The target is the sulfur carrier protein ThiS from Microbulbifer: MRIFVNGEARIVEGSPDLASLLQQMEYSGETFAVAVNGDFVPRSEYPRTQIQDGDTLDVVAPVVGG

The starting antibody Fv, numbered sequentially along each chain: VH: QVQLVQSGAEVKKPGSSVKVSCKASGGSLNNYLISWVRQAPGQGLEWMGWIYNVIGYTNYAQKFQGRVIITADESSNTAYMELNSLKSEDTAVYYCAKVHYYDKDDDDYTYTWYLDIWGQGTMVTVSS VL: DIVLTQTPLSLPVSLGDQASISCRSSQSLLNSNGNNYLHWYLQKPGQSPKLLIYKASNRASGVPDRFSGSGSGTDFTLKISRVEAEDLGVYFCSQSLKFRTATFGAGTKLELK

Predicted starting complex, target first:
């Protein structure tokens, strides 16, 4: 499937949940703010948030990325 | 602890461009999401856009799409907002502000997105 | 597009009065995590805005407890239990429900009678 992460297209295998997707993309740590299609997703909902073809993700990690 | 210091007032002619700087001290811009907000004289606040500096990722308000360019320079620890094709209606004070988007006081680290530290503002006057 | 409507636009008070400012959103600002993404800023005369309340009811650091925020969904209120001279200025509500955008109310000017 194709998704967009921070404005860049990414090819992702299968149909992952958001938690699995963040791990595949090597977003480490627990300080991410994530929005899917403009809606912020609480960290506790990552495992229950299914990623669909064409989804747009905004991922921001200021403290860890320092 | 973090401070944002903006460039000085500017007077511009219609049709020209302005580039306002916002220098951070007490922390690196790489750790920030910087927002730009303007306020016309006697008017309310109008959000223009933001930049996630570490990767240069920007989003602009629809009203300013195509006229605004927000950038950042890590080496000078400075963010910039450039507004093109100026009109008299663009006369305003332009603010940069640090976005706080992470609330670690919650057990579950929830998103929060508000402007916690503001620059002093830069007056831009557009007149013929 | 989320529209914030503040009332009143001007609120004349005497020092020591209680003040109440309303912000109404065109869409619910309540996230599934239980938080309302509605914030309040105070802009004192000649100054830049400063954060006052975040997530509807949380006071920012250094904000006196005479300020309180309440509400959920679409209707929010800022209250000042006893107005002091330093509280005069323009109060803005703001929403940040959508990551890519933010909007502000038109502002409420708190001023002396």
């Amino acid at each position: 499937m194709r998704i967009f992460v921070n404005g860049e297209a990414r090819i992702v295998e299968g149909s992952p949940d958001l938690a699995s997707l963040l791990q595949q993309m090597e977003y480490s740590g627990e300080t991410f703010a994530v929005a899917v299609n403009g809606d912020f997703v609480p960290r506790s909902e990552y495992p229950r948030t299914q990623i669909q073809d064409g989804d747009t993700l905004d991922v921001v990690a200021p403290v860890v990325g320092g | 602890q973090v401070q944002l210091v903006q460039s000085g007032a500017e007077v511009k002619k219609p049709g020209s461009s302005v580039k306002v700087s916002c220098k951070a001290s007490g922390g690196s811009l790489n750790n920030y999401l910087i927002s730009w907000v303007r306020q016309a004289p006697g008017q309310g606040l109008e959000w223009m856009g933001w930049i996630y500096n570490v990767i240069g990722y920007t989003n602009y308000a629809q009203k300013f799409q195509g006229r605004v360019i927000i950038t950042a320079d890590e080496s000078s620890n400075t963010a910039y907002m450039e507004l093109n094709s100026l009109k008299s209606e663009d006369t305003a004070v332009y603010y940069c502000a640090k976005v706080h988007y992470y609330d670690k006081d919650d057990d579950d680290y929830t998103y929060t997105w508000y402007l916690d530290i503001w620059g002093q503002g830069t007056m831009v006057t557009v007149s013929s | 597009d989320i529209v914030l409507t503040q009332t009143p636009l001007s609120l004349p008070v005497s020092l020591g009065d209680q003040a109440s400012i309303s912000c109404r959103s065109s869409q619910s600002l309540l996230n599934s995590n239980g938080n309302n993404y509605l914030h309040w800023y105070l802009q004192k005369p000649g100054q830049s805005p400063k954060l006052l309340i975040y997530k509807a009811s949380n006071r920012a650091s250094g904000v006196p407890d005479r300020f309180s925020g309440s509400g959920s969904g679409t209707d929010f209120t800022l209250k000042i239990s006893r107005v002091e001279a330093e509280d005069l200025g323009v109060y803005f509500c703001s929403q940040s429900l959508k990551f890519r955008t933010a909007t502000f109310g038109a502002g409420t000017k708190l001023e002396l009678k």

All structures and effects on binding here are computed rather than measured, so they may be mistaken.

Q: How does the starting design respond to heavy-chain N31I and Y57E?

A: Computed binding goes down, and the model cannot place the antibody with confidence. Heavy-chain Y57, in CDR-H2, lies against target N6 and D58 and hydrogen-bonds to D58, whereas heavy-chain N31 has no consistent contact. Putting an acid beside an acid is the likelier problem, but this design cannot separate the changes. Both are dropped.

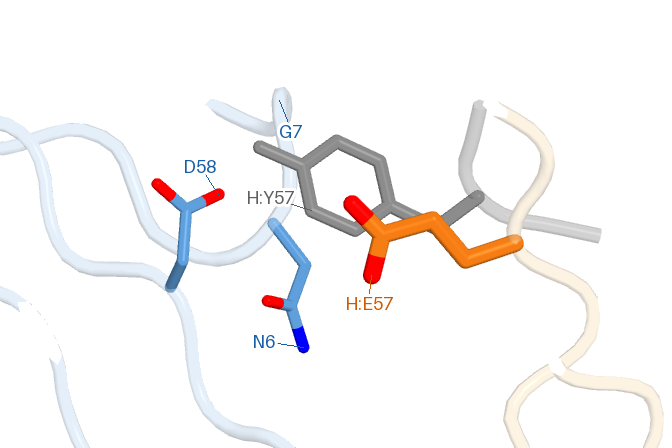
Heavy-chain Y57E near target N6, G7 and D58, with the old side chain gray, the new one orange and target residues blue. Here and below, any dashes link polar atoms that lie close in one sampled model; a bond that most other predictions lack is treated as absent in the text.

Q: What about heavy-chain K104E with light-chain K98S?

A: This pair raises computed binding and gives the new working design. In CDR-L3, light-chain K98 forms a salt bridge with target D39, while the shorter serine hydrogen-bonds to the backbone of target G38. Light-chain N33 loses its contact with target P42, and heavy-chain position 104 has no stable contact before or after. Neither change can be credited alone, but the salt bridge appears dispensable.

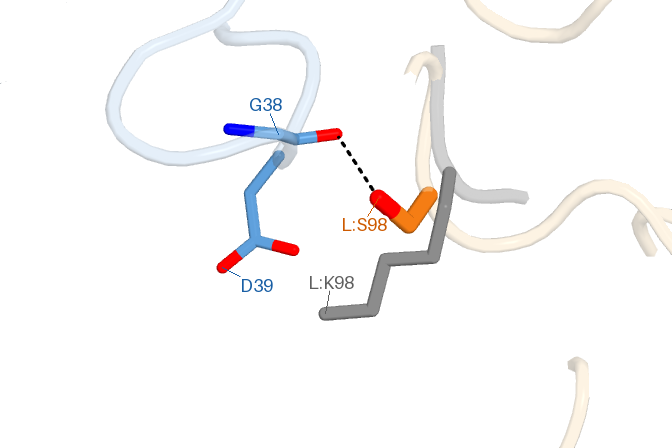
Light-chain K98S beside target G38 and D39.

Q: What happens with light-chain S98Y?

A: Computed binding falls, so serine stays. The tyrosine rests against target G38 and D39 but lacks serine's backbone hydrogen bond, and light-chain R100 loses touch with G38. A small polar side chain probably fits this target loop better than a bulky ring.

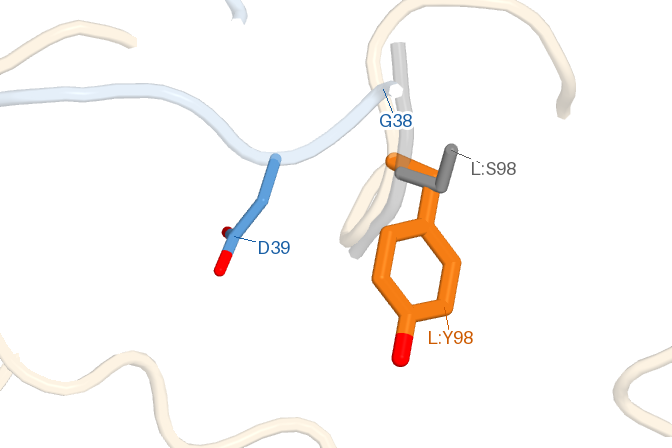
Light-chain S98Y beside target G38 and D39.

Q: What does heavy-chain Y101L do in CDR-H3?

A: Up goes computed binding, and leucine joins the working design. The tyrosine touches target A33, V60 and A61 and hydrogen-bonds to the A61 backbone. Leucine instead meets target F40 and P62, and heavy-chain Y111 also reaches P62. A compact, nonpolar side chain seems to suit this hydrophobic patch well enough to outweigh the lost hydrogen bond.

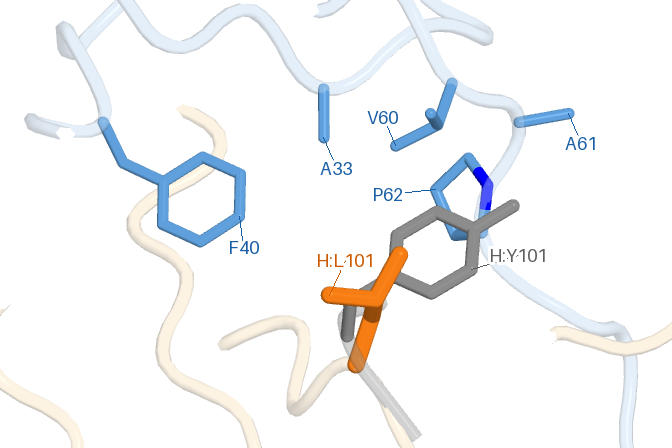
Heavy-chain Y101L among target A33, F40, V60, A61 and P62.

Q: What is the effect of heavy-chain Y57E on its own?

A: Computed binding drops sharply, leaving no reliable pose, and the change is discarded. In the working design, the tyrosine covers target N6, G7 and D58 and hydrogen-bonds to D58. Glutamate removes the flat ring and probably repels that aspartate.

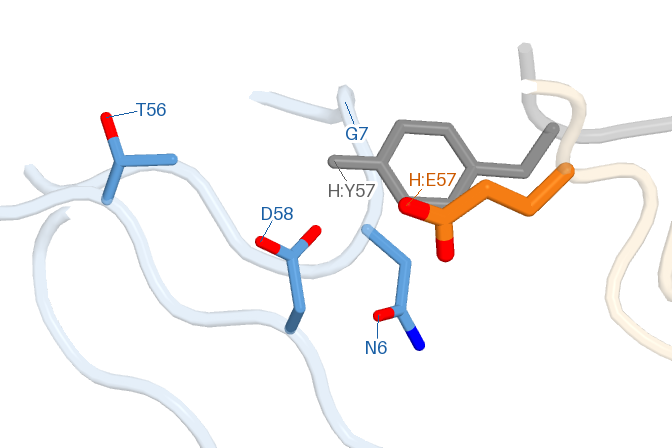
Heavy-chain Y57E near target N6, G7, T56 and D58.

Q: How do heavy-chain Y57R and light-chain S32N fare?

A: Together they send computed binding far down, with no dependable pose, and neither is kept. Arginine could in principle pair with target D58, but it may be unable to copy tyrosine's fit against target N6 and G7. Light-chain S32 has no regular contact here, although a role for its replacement cannot be excluded.

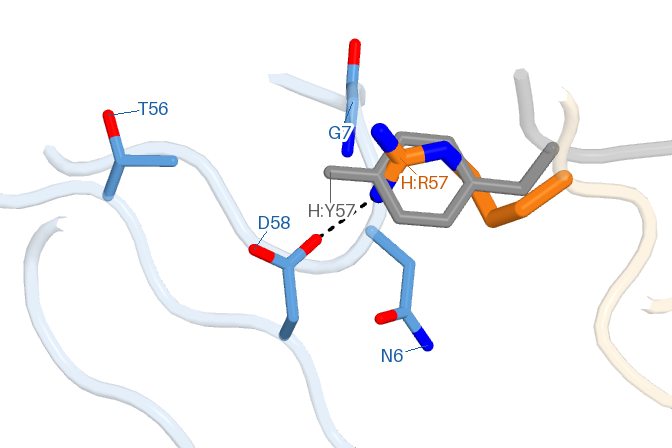
Heavy-chain Y57R near target N6, G7, T56 and D58.

Q: What follows from heavy-chain Y52F and D106E?

A: Computed binding goes down steeply and the placement becomes uncertain, so both are dropped. Heavy-chain Y52, in CDR-H2, sits on target V60 and hydrogen-bonds to the backbone of target A61. Phenylalanine lacks the hydroxyl for that bond. Since heavy-chain D106 has no lasting contact, the missing hydroxyl is the more plausible cause, though it is not tested alone.

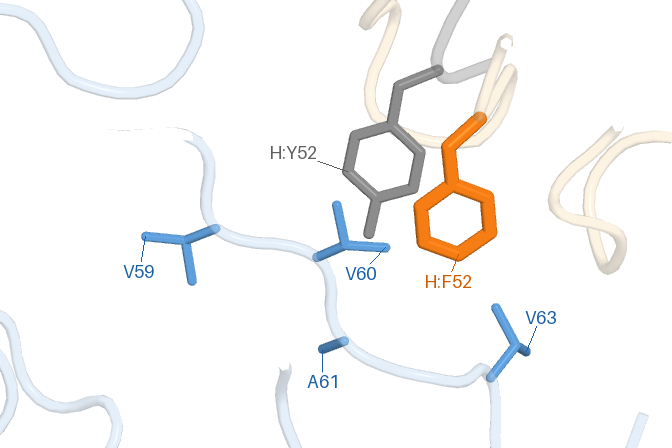
Heavy-chain Y52F near target V59, V60, A61 and V63.

Q: How does heavy-chain Y109H affect the design?

A: The result is a large fall in computed binding, without a trustworthy pose. This CDR-H3 tyrosine lies against target R43, and aromatic rings often pair well with arginine. The smaller, more polar histidine may be a poor substitute. Tyrosine remains.

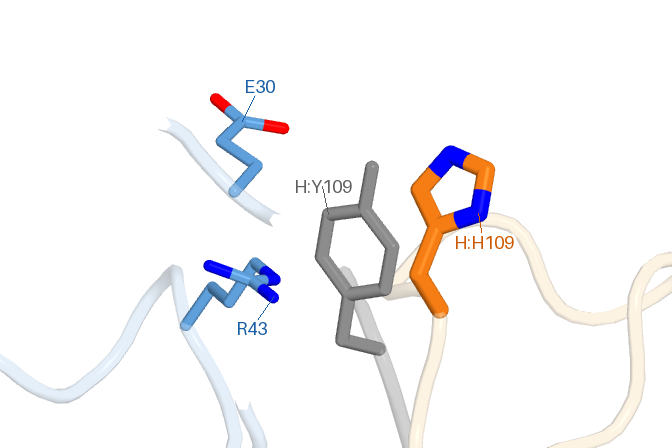
Heavy-chain Y109H near target E30 and R43.

Q: What comes of heavy-chain I55M in CDR-H2?

A: Computed binding declines heavily, and isoleucine is retained. It sits against target N6, which methionine only grazes. The pose shifts: light-chain S98 picks up a hydrogen bond to the target G38 backbone, but heavy-chain Y57 leaves target G7, heavy-chain L101 leaves target F40, and heavy-chain D108 loses its backbone-to-backbone bond with target R43. The stiffer, branched isoleucine may help seat the whole interface.

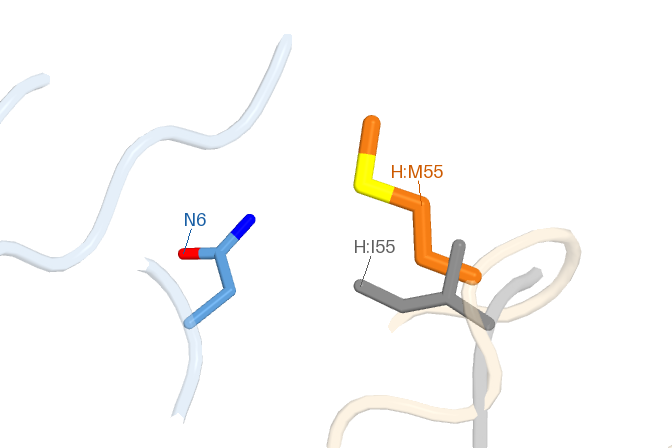
Heavy-chain I55M beside target N6.

Q: What about heavy-chain L33Y in CDR-H1?

A: It lowers computed binding greatly and is not kept. The leucine has no persistent contact in the working design, while tyrosine reaches target V60. However, heavy-chain Y52 loses both V60 and its bond to the target A61 backbone, and heavy-chain L101 loses target P62. The larger ring seems to gain its contact by crowding out its neighbors.

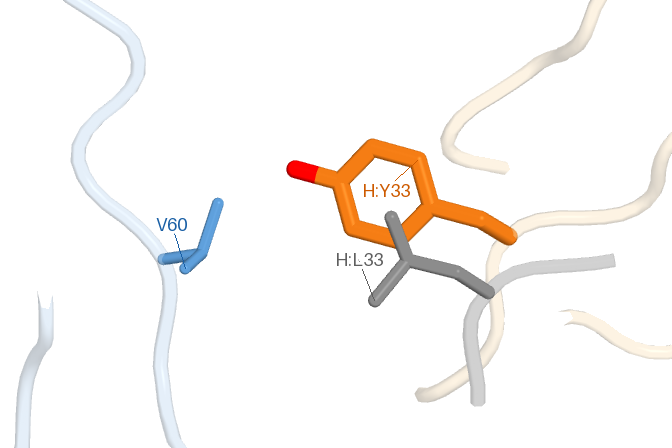
Heavy-chain L33Y beside target V60.

Q: How does light-chain F99Y fare in CDR-L3?

A: Computed binding goes down a long way, so phenylalanine stays. Both rings touch target A35, F40 and D58, and both residues bond backbone-to-backbone with target G38. Tyrosine adds a hydrogen bond to D58 but gives up target V60. Heavy-chain W113 gains target F40, and light-chain S32 and S98 bond to target E45 and D39 respectively. Meanwhile, heavy-chain L101 loses F40 and heavy-chain D108 loses its backbone-to-backbone bond with target R43. The new hydrogen bonds apparently cannot repay the disturbed hydrophobic packing.

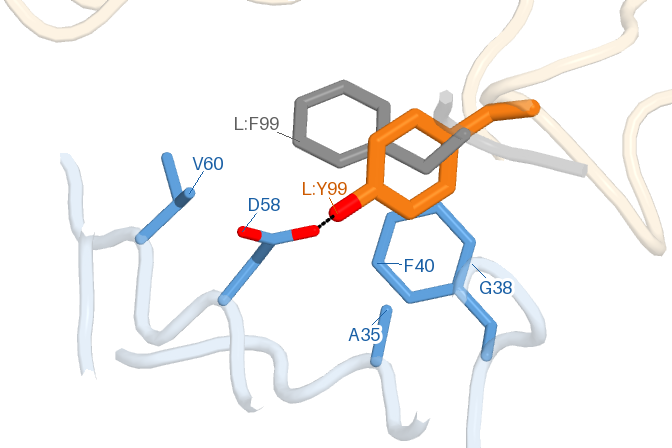
Light-chain F99Y among target A35, G38, F40, D58 and V60.

Q: What happens with heavy-chain D108G and light-chain R100K?

A: A steep drop in computed binding follows, with no convincing pose, and both are discarded. Heavy-chain D108 touches target P42 and hydrogen-bonds with target R43 and S44. Glycine removes its side chain and may loosen CDR-H3. Light-chain R100 rests on target G38 and forms a salt bridge with target D58, and lysine keeps the charge without arginine's broad, flat tip. Either change could be responsible.

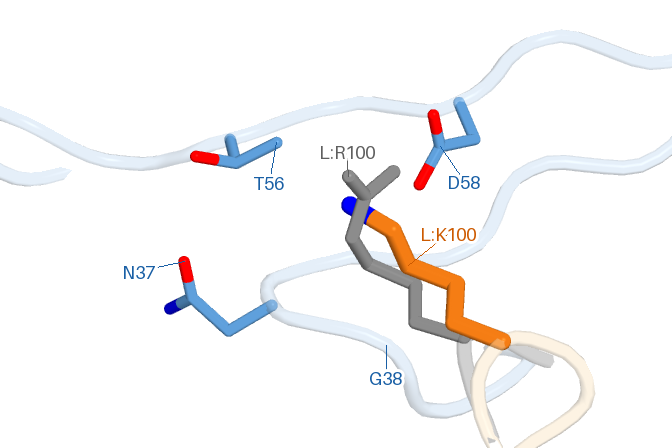
Light-chain R100K near target N37, G38, T56 and D58.

Q: What does heavy-chain Y57F do?

A: Computed binding falls far, and again no pose is reliable. Phenylalanine keeps a ring that could cover target N6 and G7, but lacks the hydroxyl that bonds to target D58. Along with the glutamate and arginine results, this suggests that the position needs a hydrogen-bond donor held at the tip of a rigid ring. Tyrosine stays.

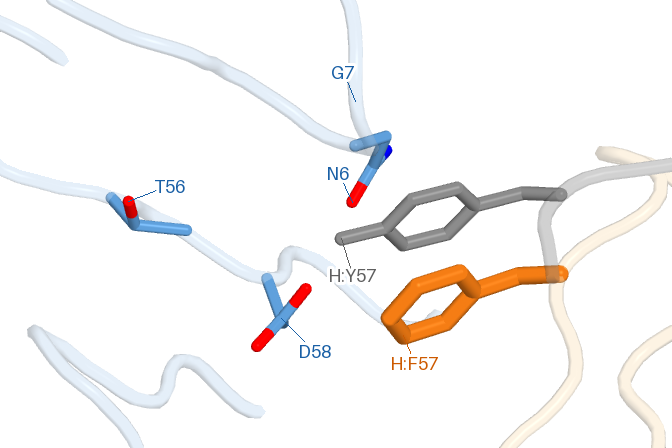
Heavy-chain Y57F near target N6, G7, T56 and D58.

Q: What is the effect of light-chain Y37A in CDR-L1?

A: Computed binding rises, making this the working design. Neither residue has a stable target contact, so the effect is presumably indirect. The pose shifts, bringing heavy-chain N31 onto target V63, while heavy-chain Y109 meets target F32 and hydrogen-bonds to the target T31 backbone. Heavy-chain D108 gives up target P42 and some backbone bonds to target R43 and S44. Removing the ring may give CDR-H3 room to settle differently.

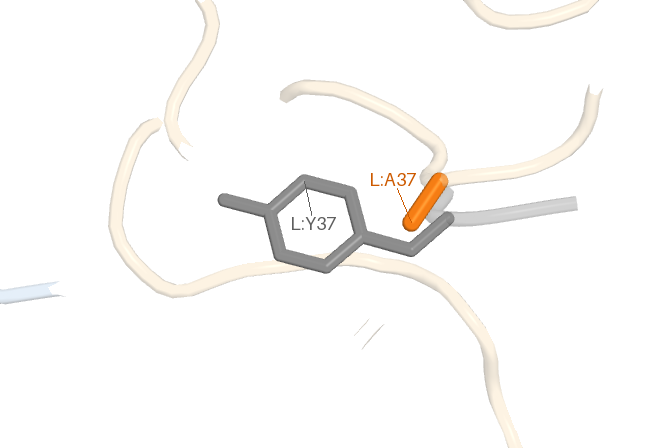
Light-chain Y37A, with no target residue close enough to draw.

Q: And heavy-chain H100A in CDR-H3?

A: Computed binding is essentially unchanged, so histidine is left in place. Neither side chain consistently touches the target. Heavy-chain Y109 gains a hydrogen bond to the target F32 backbone, with no evident benefit.

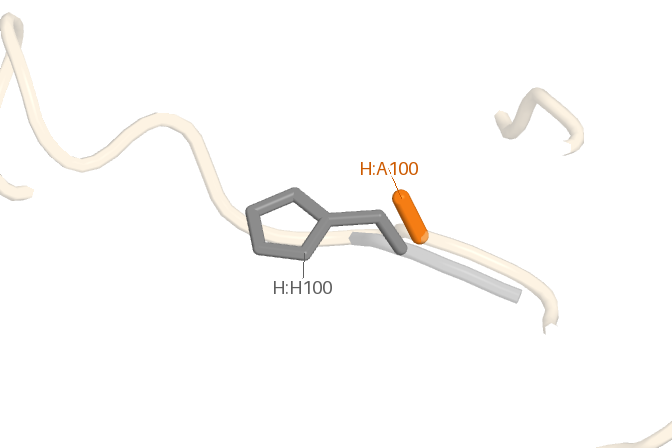
Heavy-chain H100A, with no target residue close enough to draw.

The best design overall carries heavy-chain Y101L and K104E and light-chain Y37A and K98S. Its computed binding is far above that of the start, and its interface is predicted with confidence.

Its sequence: VH: QVQLVQSGAEVKKPGSSVKVSCKASGGSLNNYLISWVRQAPGQGLEWMGWIYNVIGYTNYAQKFQGRVIITADESSNTAYMELNSLKSEDTAVYYCAKVHLYDEDDDDYTYTWYLDIWGQGTMVTVSS VL: DIVLTQTPLSLPVSLGDQASISCRSSQSLLNSNGNNALHWYLQKPGQSPKLLIYKASNRASGVPDRFSGSGSGTDFTLKISRVEAEDLGVYFCSQSLSFRTATFGAGTKLELK

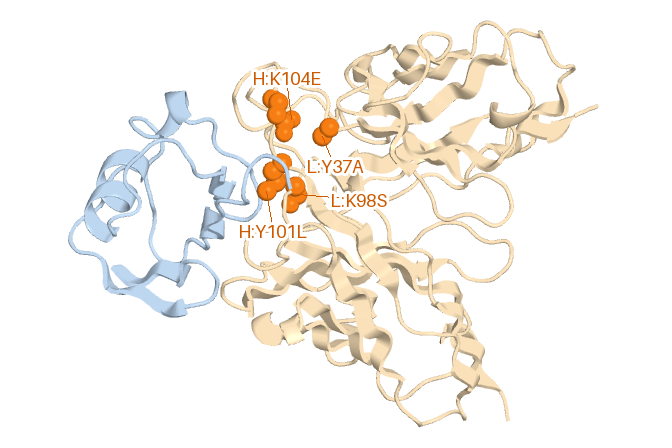
The final complex, with the target pale blue, the antibody pale orange and side chains that differ from the start as orange spheres.

For this target, the predictions favor nonpolar side chains on the patch formed by A35, F40, V60 and P62. Light-chain F99 and heavy-chain L101 fill that role, supported by heavy-chain L33, Y111 and W113. Around this patch, they favor well-placed polar groups: heavy-chain Y57 and light-chain R100 at target D58, heavy-chain Y52 at the target A61 backbone, a small serine at light-chain 98 by target G38, and heavy-chain D108, which ends in a salt bridge with target R43. The evidence for heavy-chain Y52 and D108 and light-chain R100 is less direct, since each is changed only in a pair. At the edges, the predictions prefer branched heavy-chain I55 against target N6, aromatic heavy-chain Y109 along target T31 to A33, and a small residue at light-chain 37.

They argue against replacing heavy-chain Y57, even with phenylalanine, and against tyrosine at heavy-chain 33 or light-chain 98 or 99, where new contacts come at the expense of existing ones.